# Designing an antibody Fv against an Archaeoglobaceae plasmid stabilization system protein

The target, a plasmid stabilization system protein from Archaeoglobaceae: MNEVLLHKRVVKFLDKLDKRRKESILKVLKSLENFPLIRADIKKIGNRTYRMRTGDLRIIFDYIKDEDKIFVKLVDFRGKVYKKM

The starting Fv, with each chain numbered sequentially: VH: DVQLQESGPSLVKPSQTLSLTCSVTGDSIKRGYWSWIRKFPGNRLEYMGYVNYSGSTYYNPSLKSRISITRDTSKNQYYLDLNSVTTEDTATYYCANLLKGYWGQGTLVTVSA VL: DIVLTQSPATLSVTPGNSVSLSCRASQSVTFRLHWYQQKSHESPRLLIKFLDELDSGIPSRFSGSGSGTDFTLSINSVETEDFGMYFCQQLYGRRFTFGGGTKLEIK

Predicted structure:
Amino acid sequence: MNEVLLHKRVVKFLDKLDKRRKESILKVLKSLENFPLIRADIKKIGNRTYRMRTGDLRIIFDYIKDEDKIFVKLVDFRGKVYKKM
Amino acid sequence: DVQLQESGPSLVKPSQTLSLTCSVTGDSIKRGYWSWIRKFPGNRLEYMGYVNYSGSTYYNPSLKSRISITRDTSKNQYYLDLNSVTTEDTATYYCANLLKGYWGQGTLVTVSA
Amino acid sequence: DIVLTQSPATLSVTPGNSVSLSCRASQSVTFRLHWYQQKSHESPRLLIKFLDELDSGIPSRFSGSGSGTDFTLSINSVETEDFGMYFCQQLYGRRFTFGGGTKLEIK
Repeated sequence: MNEVLLHKRVVKFLDKLDKRRKESILKVLKSLENFPLIRADIKKIGNRTYRMRTGDLRIIFDYIKDEDKIFVKLVDFRGKVYKKM
Repeated sequence: DVQLQESGPSLVKPSQTLSLTCSVTGDSIKRGYWSWIRKFPGNRLEYMGYVNYSGSTYYNPSLKSRISITRDTSKNQYYLDLNSVTTEDTATYYCANLLKGYWGQGTLVTVSA
Repeated sequence: DIVLTQSPATLSVTPGNSVSLSCRASQSVTFRLHWYQQKSHESPRLLIKFLDELDSGIPSRFSGSGSGTDFTLSINSVETEDFGMYFCQQLYGRRFTFGGGTKLEIK
């Protein structure tokens, strides 16, 4: 199982969401503990960088295999105006 | 500096149980997936199964009635038991963490009367 | 099970020339494919992880490429130490399966 670490900007992004939405996204981020064996929509976009898409979310993360770490660099909505939530 | 080392008998008689130990140093078997693989004469590799971070196992269906993989987290060891062996089970046995690319040195087990 | 079919079974090459080894999966494994080298009497050695990432200490003459079901290991300017067996291995299904291997031998 990987340790999942969040960049400060991801923490700030999550803290601006309502409680239900934040909890939903945290559950998705927790699933990365089982990367690469999870079957989510994941694409390799760089040497150690990956993009997960689920629902209206885009998640950019690095996988540091030697340390069993996932470093989540970005979470955003896939081009949608989020304030409609 | 992760090391995996297989240990156990090099000769087993038909119908007996083949039992091997993998000793792991430099990483914890409480994390990840810990596998057994064997290589037959002729260089064919066969995936046998794993024990994972929660103690859950998966076994290759061709071996399911005969294989057991267990672990002892206090010793950082995991084990292979293969029941009712025949001469067709003669192979080099490896323990491995395939996600990380760690392999033991391999141990040849010969099944012979 | 996800079947990995490697071709050719044997590939003869003169040192200095470049080669490509093929691995085809029976269903998509996405980026979840490793390449190993195994020389006689040695354990498999991880070369390429997750499609195209060189493992630590692997020479840059090795490279991986492909998409979903069709994968290639390329060796640019083969050296004498490169001869041996090469295996692909998938990590998409928890039933980690191996290809049948390609033997790389001197021409």

All structures and effects described here come from computational predictions assessed at the binding interface, not from measurements.

## The loops around target L37 and D68

The first design makes the substitution light L91Y and is a poorer predicted binder than the starting Fv. Light L91, in CDR-L3, only grazes target L37, and with tyrosine there the complex cannot be modelled reliably. The larger ring may not fit, so a residue with little target contact is not necessarily free to change.

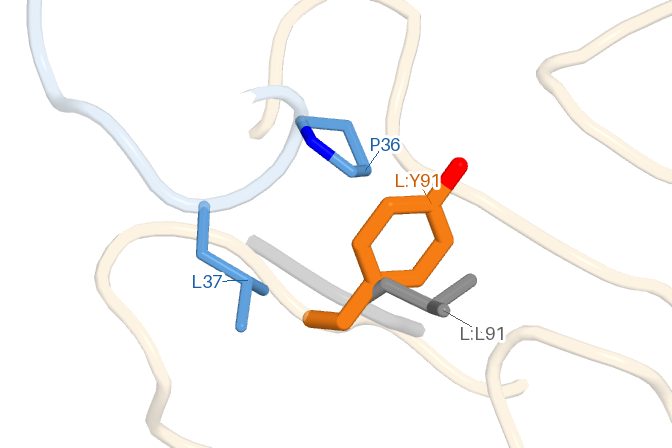
Light L91Y near target P36 and L37, with the old side chain in gray, the new one in orange and target residues in blue. These views use one predicted model apiece and draw its polar contacts as dashes; a bond that most other predictions lack is treated as absent in the text.

Heavy L99D, in CDR-H3, also weakens predicted binding. The leucine rests against target P36 and L37, whereas the aspartate design has no dependable placement. Those two target side chains are nonpolar and probably cannot compensate a charged group for the water it gives up.

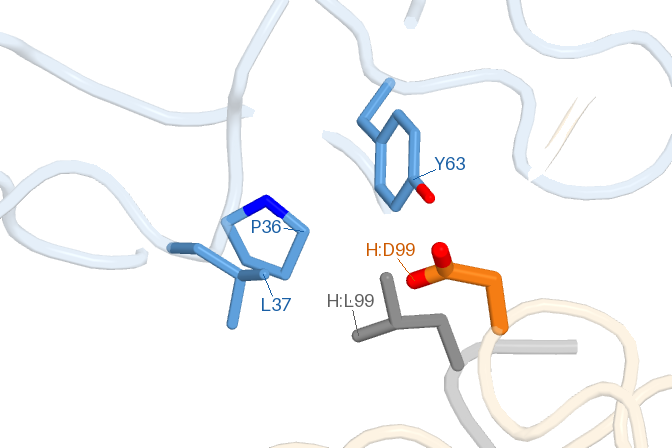
Heavy L99D laid onto the earlier design's pose, with target P36, L37 and Y63.

With heavy G32N, in CDR-H1, the modelled interface improves. The glycine merely brushes target M1, but asparagine hydrogen-bonds to target D68, its amide being a natural donor to a carboxylate. Heavy Y102 also gains a hydrogen bond to target D66. This design becomes the running best.

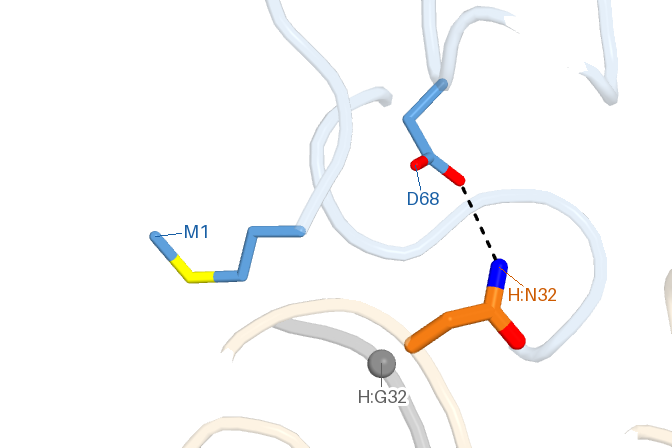
Heavy G32N with target M1 and D68.

## Aromatic side chains on both chains

Light F96Y, in CDR-L3, is predicted to destabilize the complex relative to the running best. Both rings pack against target L37, so the contacts do not explain the difference. The added hydroxyl may be unwelcome in a nonpolar setting.

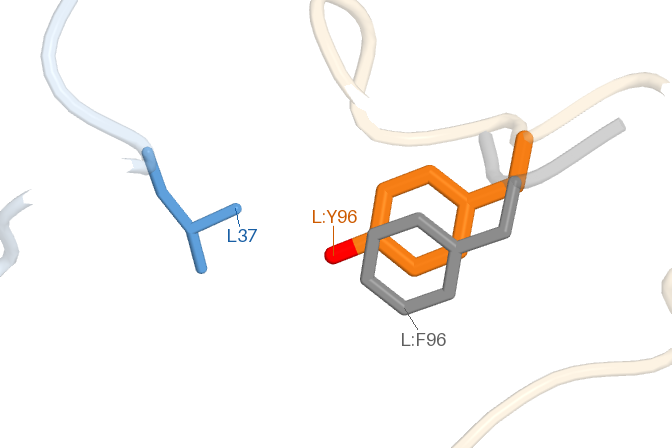
Light F96Y beside target L37.

Light F50I, in CDR-L2, leaves predicted binding about the same. Isoleucine keeps the packing on target Y63 and the backbone hydrogen bond to target K44, but gives up the ring's contact with target P36. Elsewhere, light F31 gains packing on target K43, while light E53 loses a salt bridge to target K44. An aromatic ring seems optional here, though the running best keeps it.

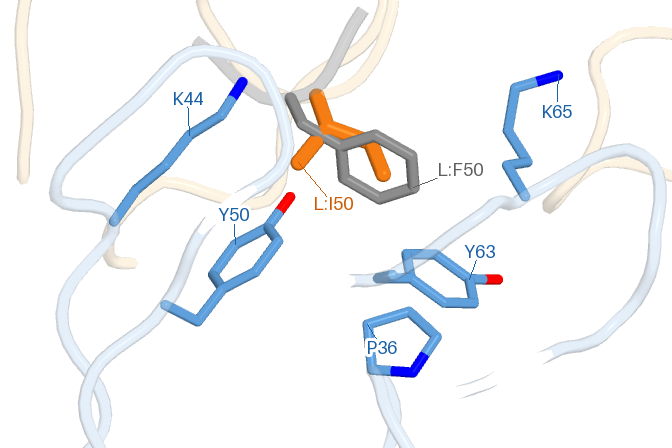
Light F50I with target P36, K44, Y50, Y63 and K65.

Heavy Y102H, in CDR-H3, likewise makes little difference to the modelled interface, and the tyrosine stays. Histidine loses the hydrogen bond to target D66 and finds no lasting contact of its own. That bond therefore appears to contribute little, which suggests it is not the main reason heavy G32N helps.

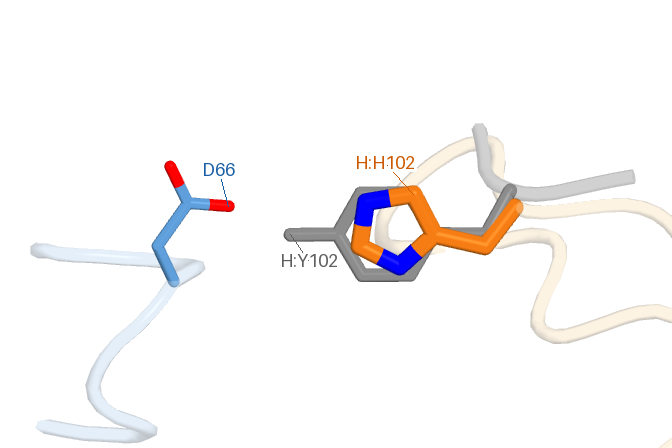
Heavy Y102H near target D66.

Heavy Y53K, in CDR-H2, gives a far poorer predicted binder. The tyrosine packs against target M1 and hydrogen-bonds to target N34, while the lysine design yields no trustworthy complex. A flexible, charged side chain probably cannot replace the combination of a flat packing surface and a well-placed hydroxyl.

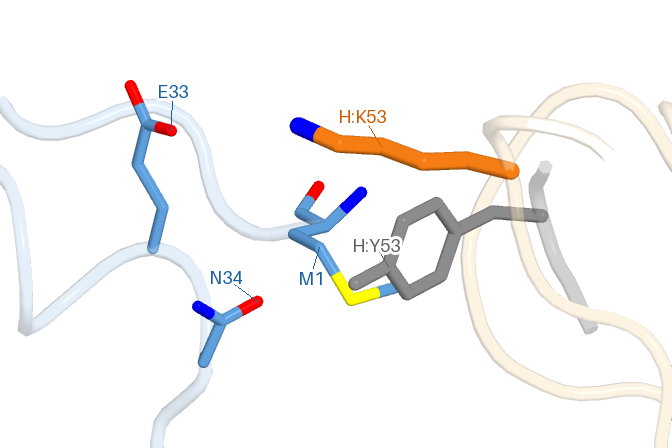
Heavy Y53K with target M1, E33 and N34.

## Light CDR-L3 and heavy CDR-H1

Light G93R leaves predicted binding essentially unchanged and is not kept. The glycine lies at the fringe of target L37 and R39, and arginine brings a positive charge close to the already positive target R39. A long side chain may be able to shift enough to soften that repulsion.

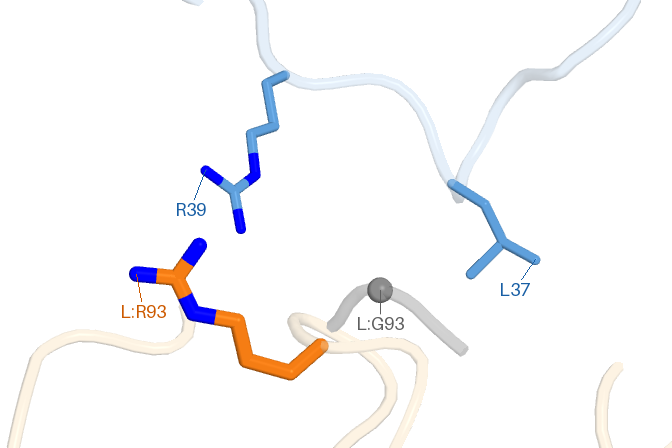
Light G93R near target L37 and R39.

With heavy N32Y, predicted binding is much weaker. The asparagine's hydrogen bond to target D68 gives way to a design whose placement is uncertain. Since glycine is tolerated here and asparagine is preferred, a likely explanation is that the site has room for a small donor but not a large ring.

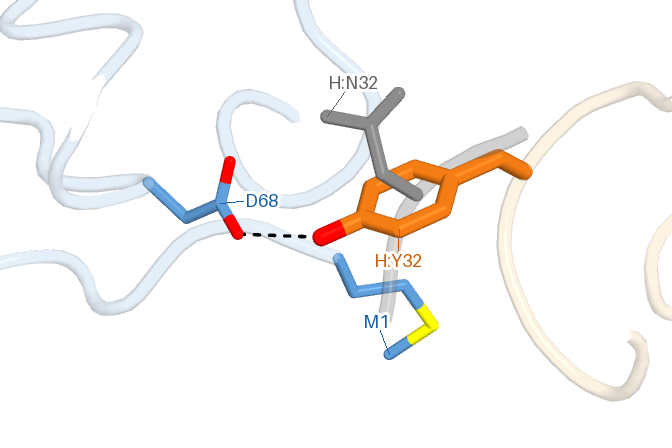
Heavy N32Y with target M1 and D68.

Light G93E is predicted to stabilize the complex. Where glycine has only marginal contact, glutamate forms a salt bridge with target R39, and light F50 also picks up packing on target K65. Arginine brings no gain at this position, which suggests that the negative charge matters more than simply having a side chain. The new running best carries heavy G32N and light G93E.

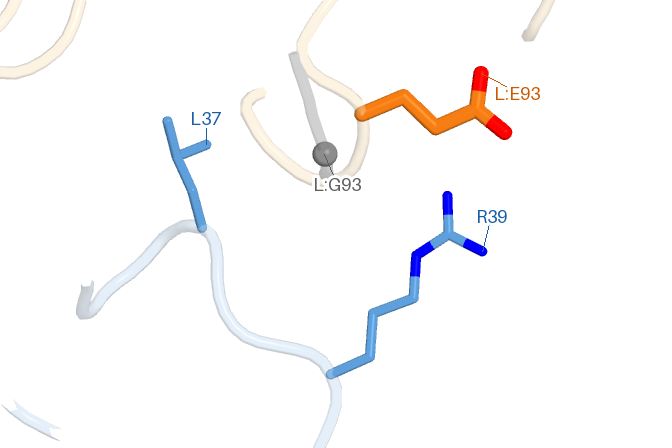
Light G93E near target L37 and R39.

The modelled interface deteriorates with heavy Y33F. Phenylalanine still packs on target L37, but heavy Y102 loses its hydrogen bond to target D66 and light F50 loses its packing on target K65. The tyrosine hydroxyl has no evident target partner, so any role it has in positioning the loops is a guess. Compare light position 96, which touches the same target leucine but prefers to go without a hydroxyl.

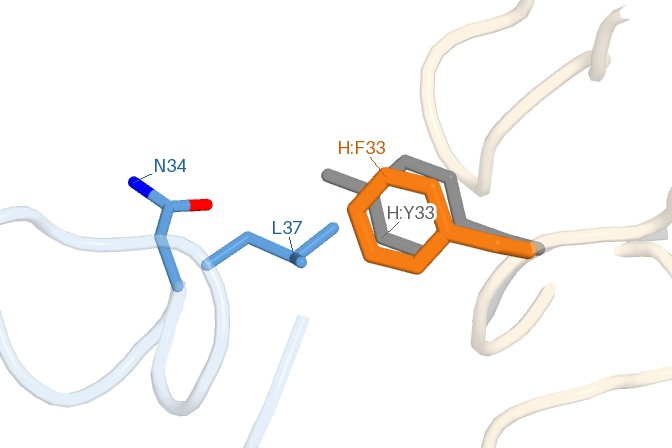
Heavy Y33F with target N34 and L37.

Light Y92T produces a poorer predicted binder. In the running best the tyrosine only skims target R39, and threonine instead makes a glancing contact with target L37. Light F50 again comes away from target K65. These small changes explain little, although the ring may help support CDR-L3.

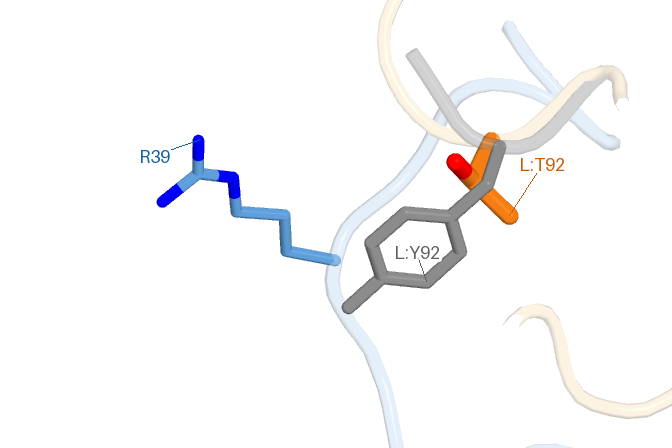
Light Y92T near target R39.

## The rim and center of the binding site

Predicted binding is stronger with heavy Y58N, in CDR-H2. Neither tyrosine nor asparagine holds a persistent contact with the target, but light R94 now packs against target L37. The effect looks indirect: removing the ring may let the nearby light-chain loop settle differently. Heavy Y58N joins heavy G32N and light G93E in the running best.

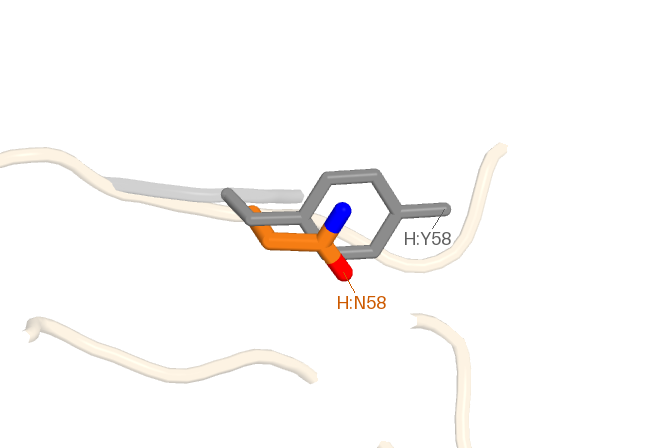
Heavy Y58N, with no target residue close enough to be drawn.

Heavy L99R is predicted to destabilize the complex severely. In place of leucine's packing on target P36 and L37, the arginine design offers no credible binding arrangement. Both a negative and a positive side chain fare poorly here, which points to a need for nonpolar character.

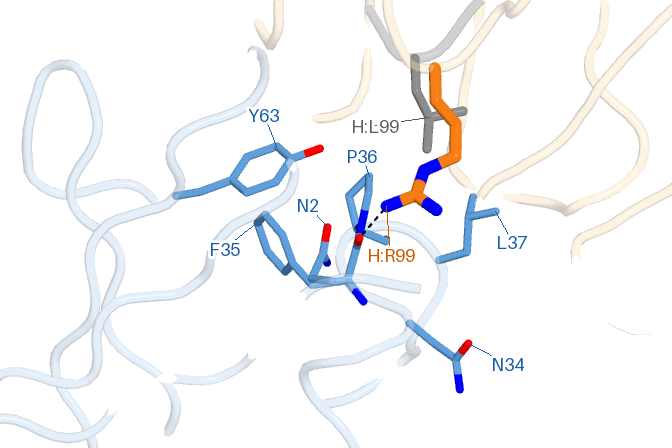
Heavy L99R with target N2, N34, F35, P36, L37 and Y63.

Light E93G, which restores the original glycine, weakens predicted binding. In this background the glutamate is only just in contact with target R39, as is the glycine, so a lost salt bridge at this position cannot be assumed. The visible losses lie elsewhere: heavy L99 stops packing on target L37, heavy K100 stops packing on target K65, and light D55 loses its salt bridge to that lysine. Glutamate is thus preferred in two backgrounds, perhaps partly because it influences how the whole Fv sits.

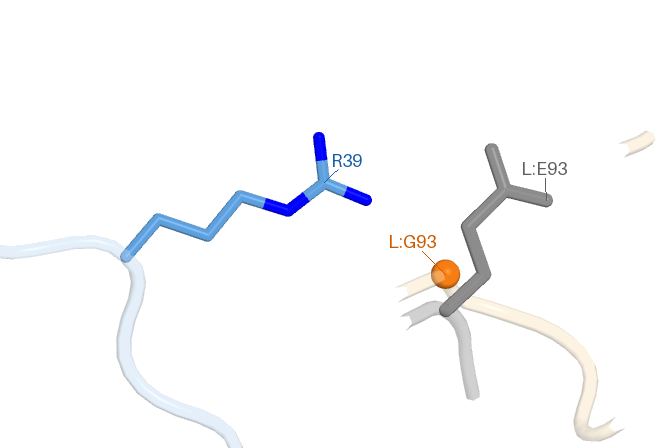
Light E93G near target R39.

With heavy K100S, in CDR-H3, the modelled interface deteriorates sharply. The lysine forms a salt bridge with target D68, packs along target K65 and D66, and hydrogen-bonds to target K65 through the backbone. The serine design cannot be placed with confidence. Serine lacks both the reach and the charge, and this one substitution cannot separate the two.

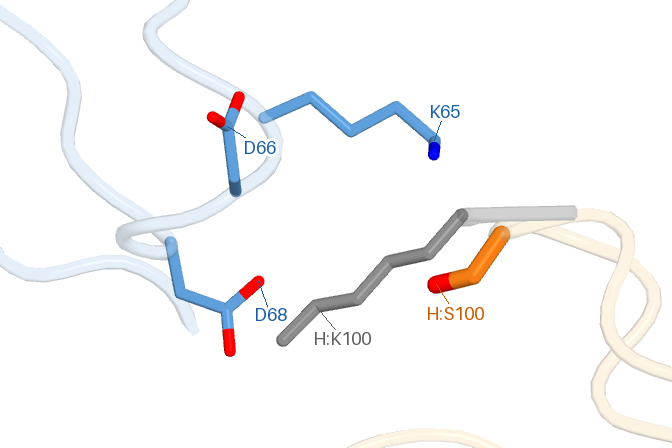
Heavy K100S with target K65, D66 and D68.

## The interface as a whole

The best design overall combines heavy G32N, heavy Y58N and light G93E. It is a far better predicted binder than the starting Fv, although its modelled interface carries only moderate confidence.

Its sequence is: VH: DVQLQESGPSLVKPSQTLSLTCSVTGDSIKRNYWSWIRKFPGNRLEYMGYVNYSGSTNYNPSLKSRISITRDTSKNQYYLDLNSVTTEDTATYYCANLLKGYWGQGTLVTVSA VL: DIVLTQSPATLSVTPGNSVSLSCRASQSVTFRLHWYQQKSHESPRLLIKFLDELDSGIPSRFSGSGSGTDFTLSINSVETEDFGMYFCQQLYERRFTFGGGTKLEIK

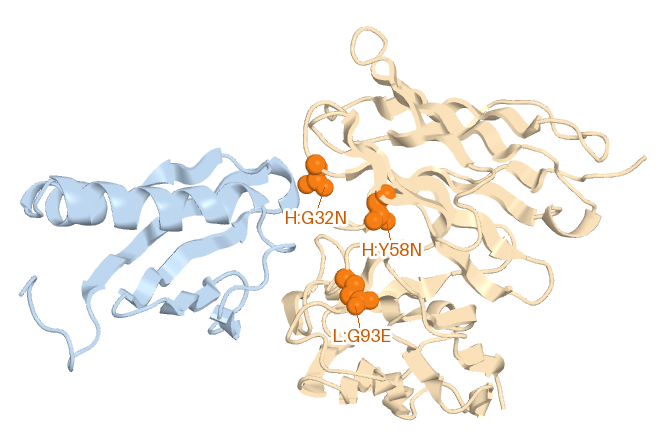
The final complex, with the target in pale blue, the binder in pale orange and the side chains that differ from the start as orange spheres.

The predictions favor nonpolar cover for target P36 and L37. Heavy L99 packs on both, with heavy Y33, light F96 and light R94 gathered around the target leucine. Tyrosine is preferred at heavy 33 and phenylalanine at light 96. Nearby, heavy Y53 supplies a ring for target M1 and a hydrogen bond for target N34.

They also favor polar partners matched to the target's charges. Target D68 takes a long positive side chain at heavy 100 and a small hydrogen-bond donor at heavy 32, along with a salt bridge from heavy R31. Glutamate is preferred at light 93, near target R39, even though its salt bridge does not persist. Light D52 and E53 pair with target K44, and light D55 with target K65. These acids go untested, as do light F31, which packs on target F35, I42, K44 and Y50, and light R32, which hydrogen-bonds to the backbone of target P36 and I38.

Light 50 tolerates isoleucine and heavy 102 tolerates histidine, while heavy 58 does better with asparagine than with tyrosine. For predicted binding, the changes to avoid are a charge at heavy 99, lysine at heavy 53, serine at heavy 100, threonine at light 92, and a bulky tyrosine at heavy 32 or light 91.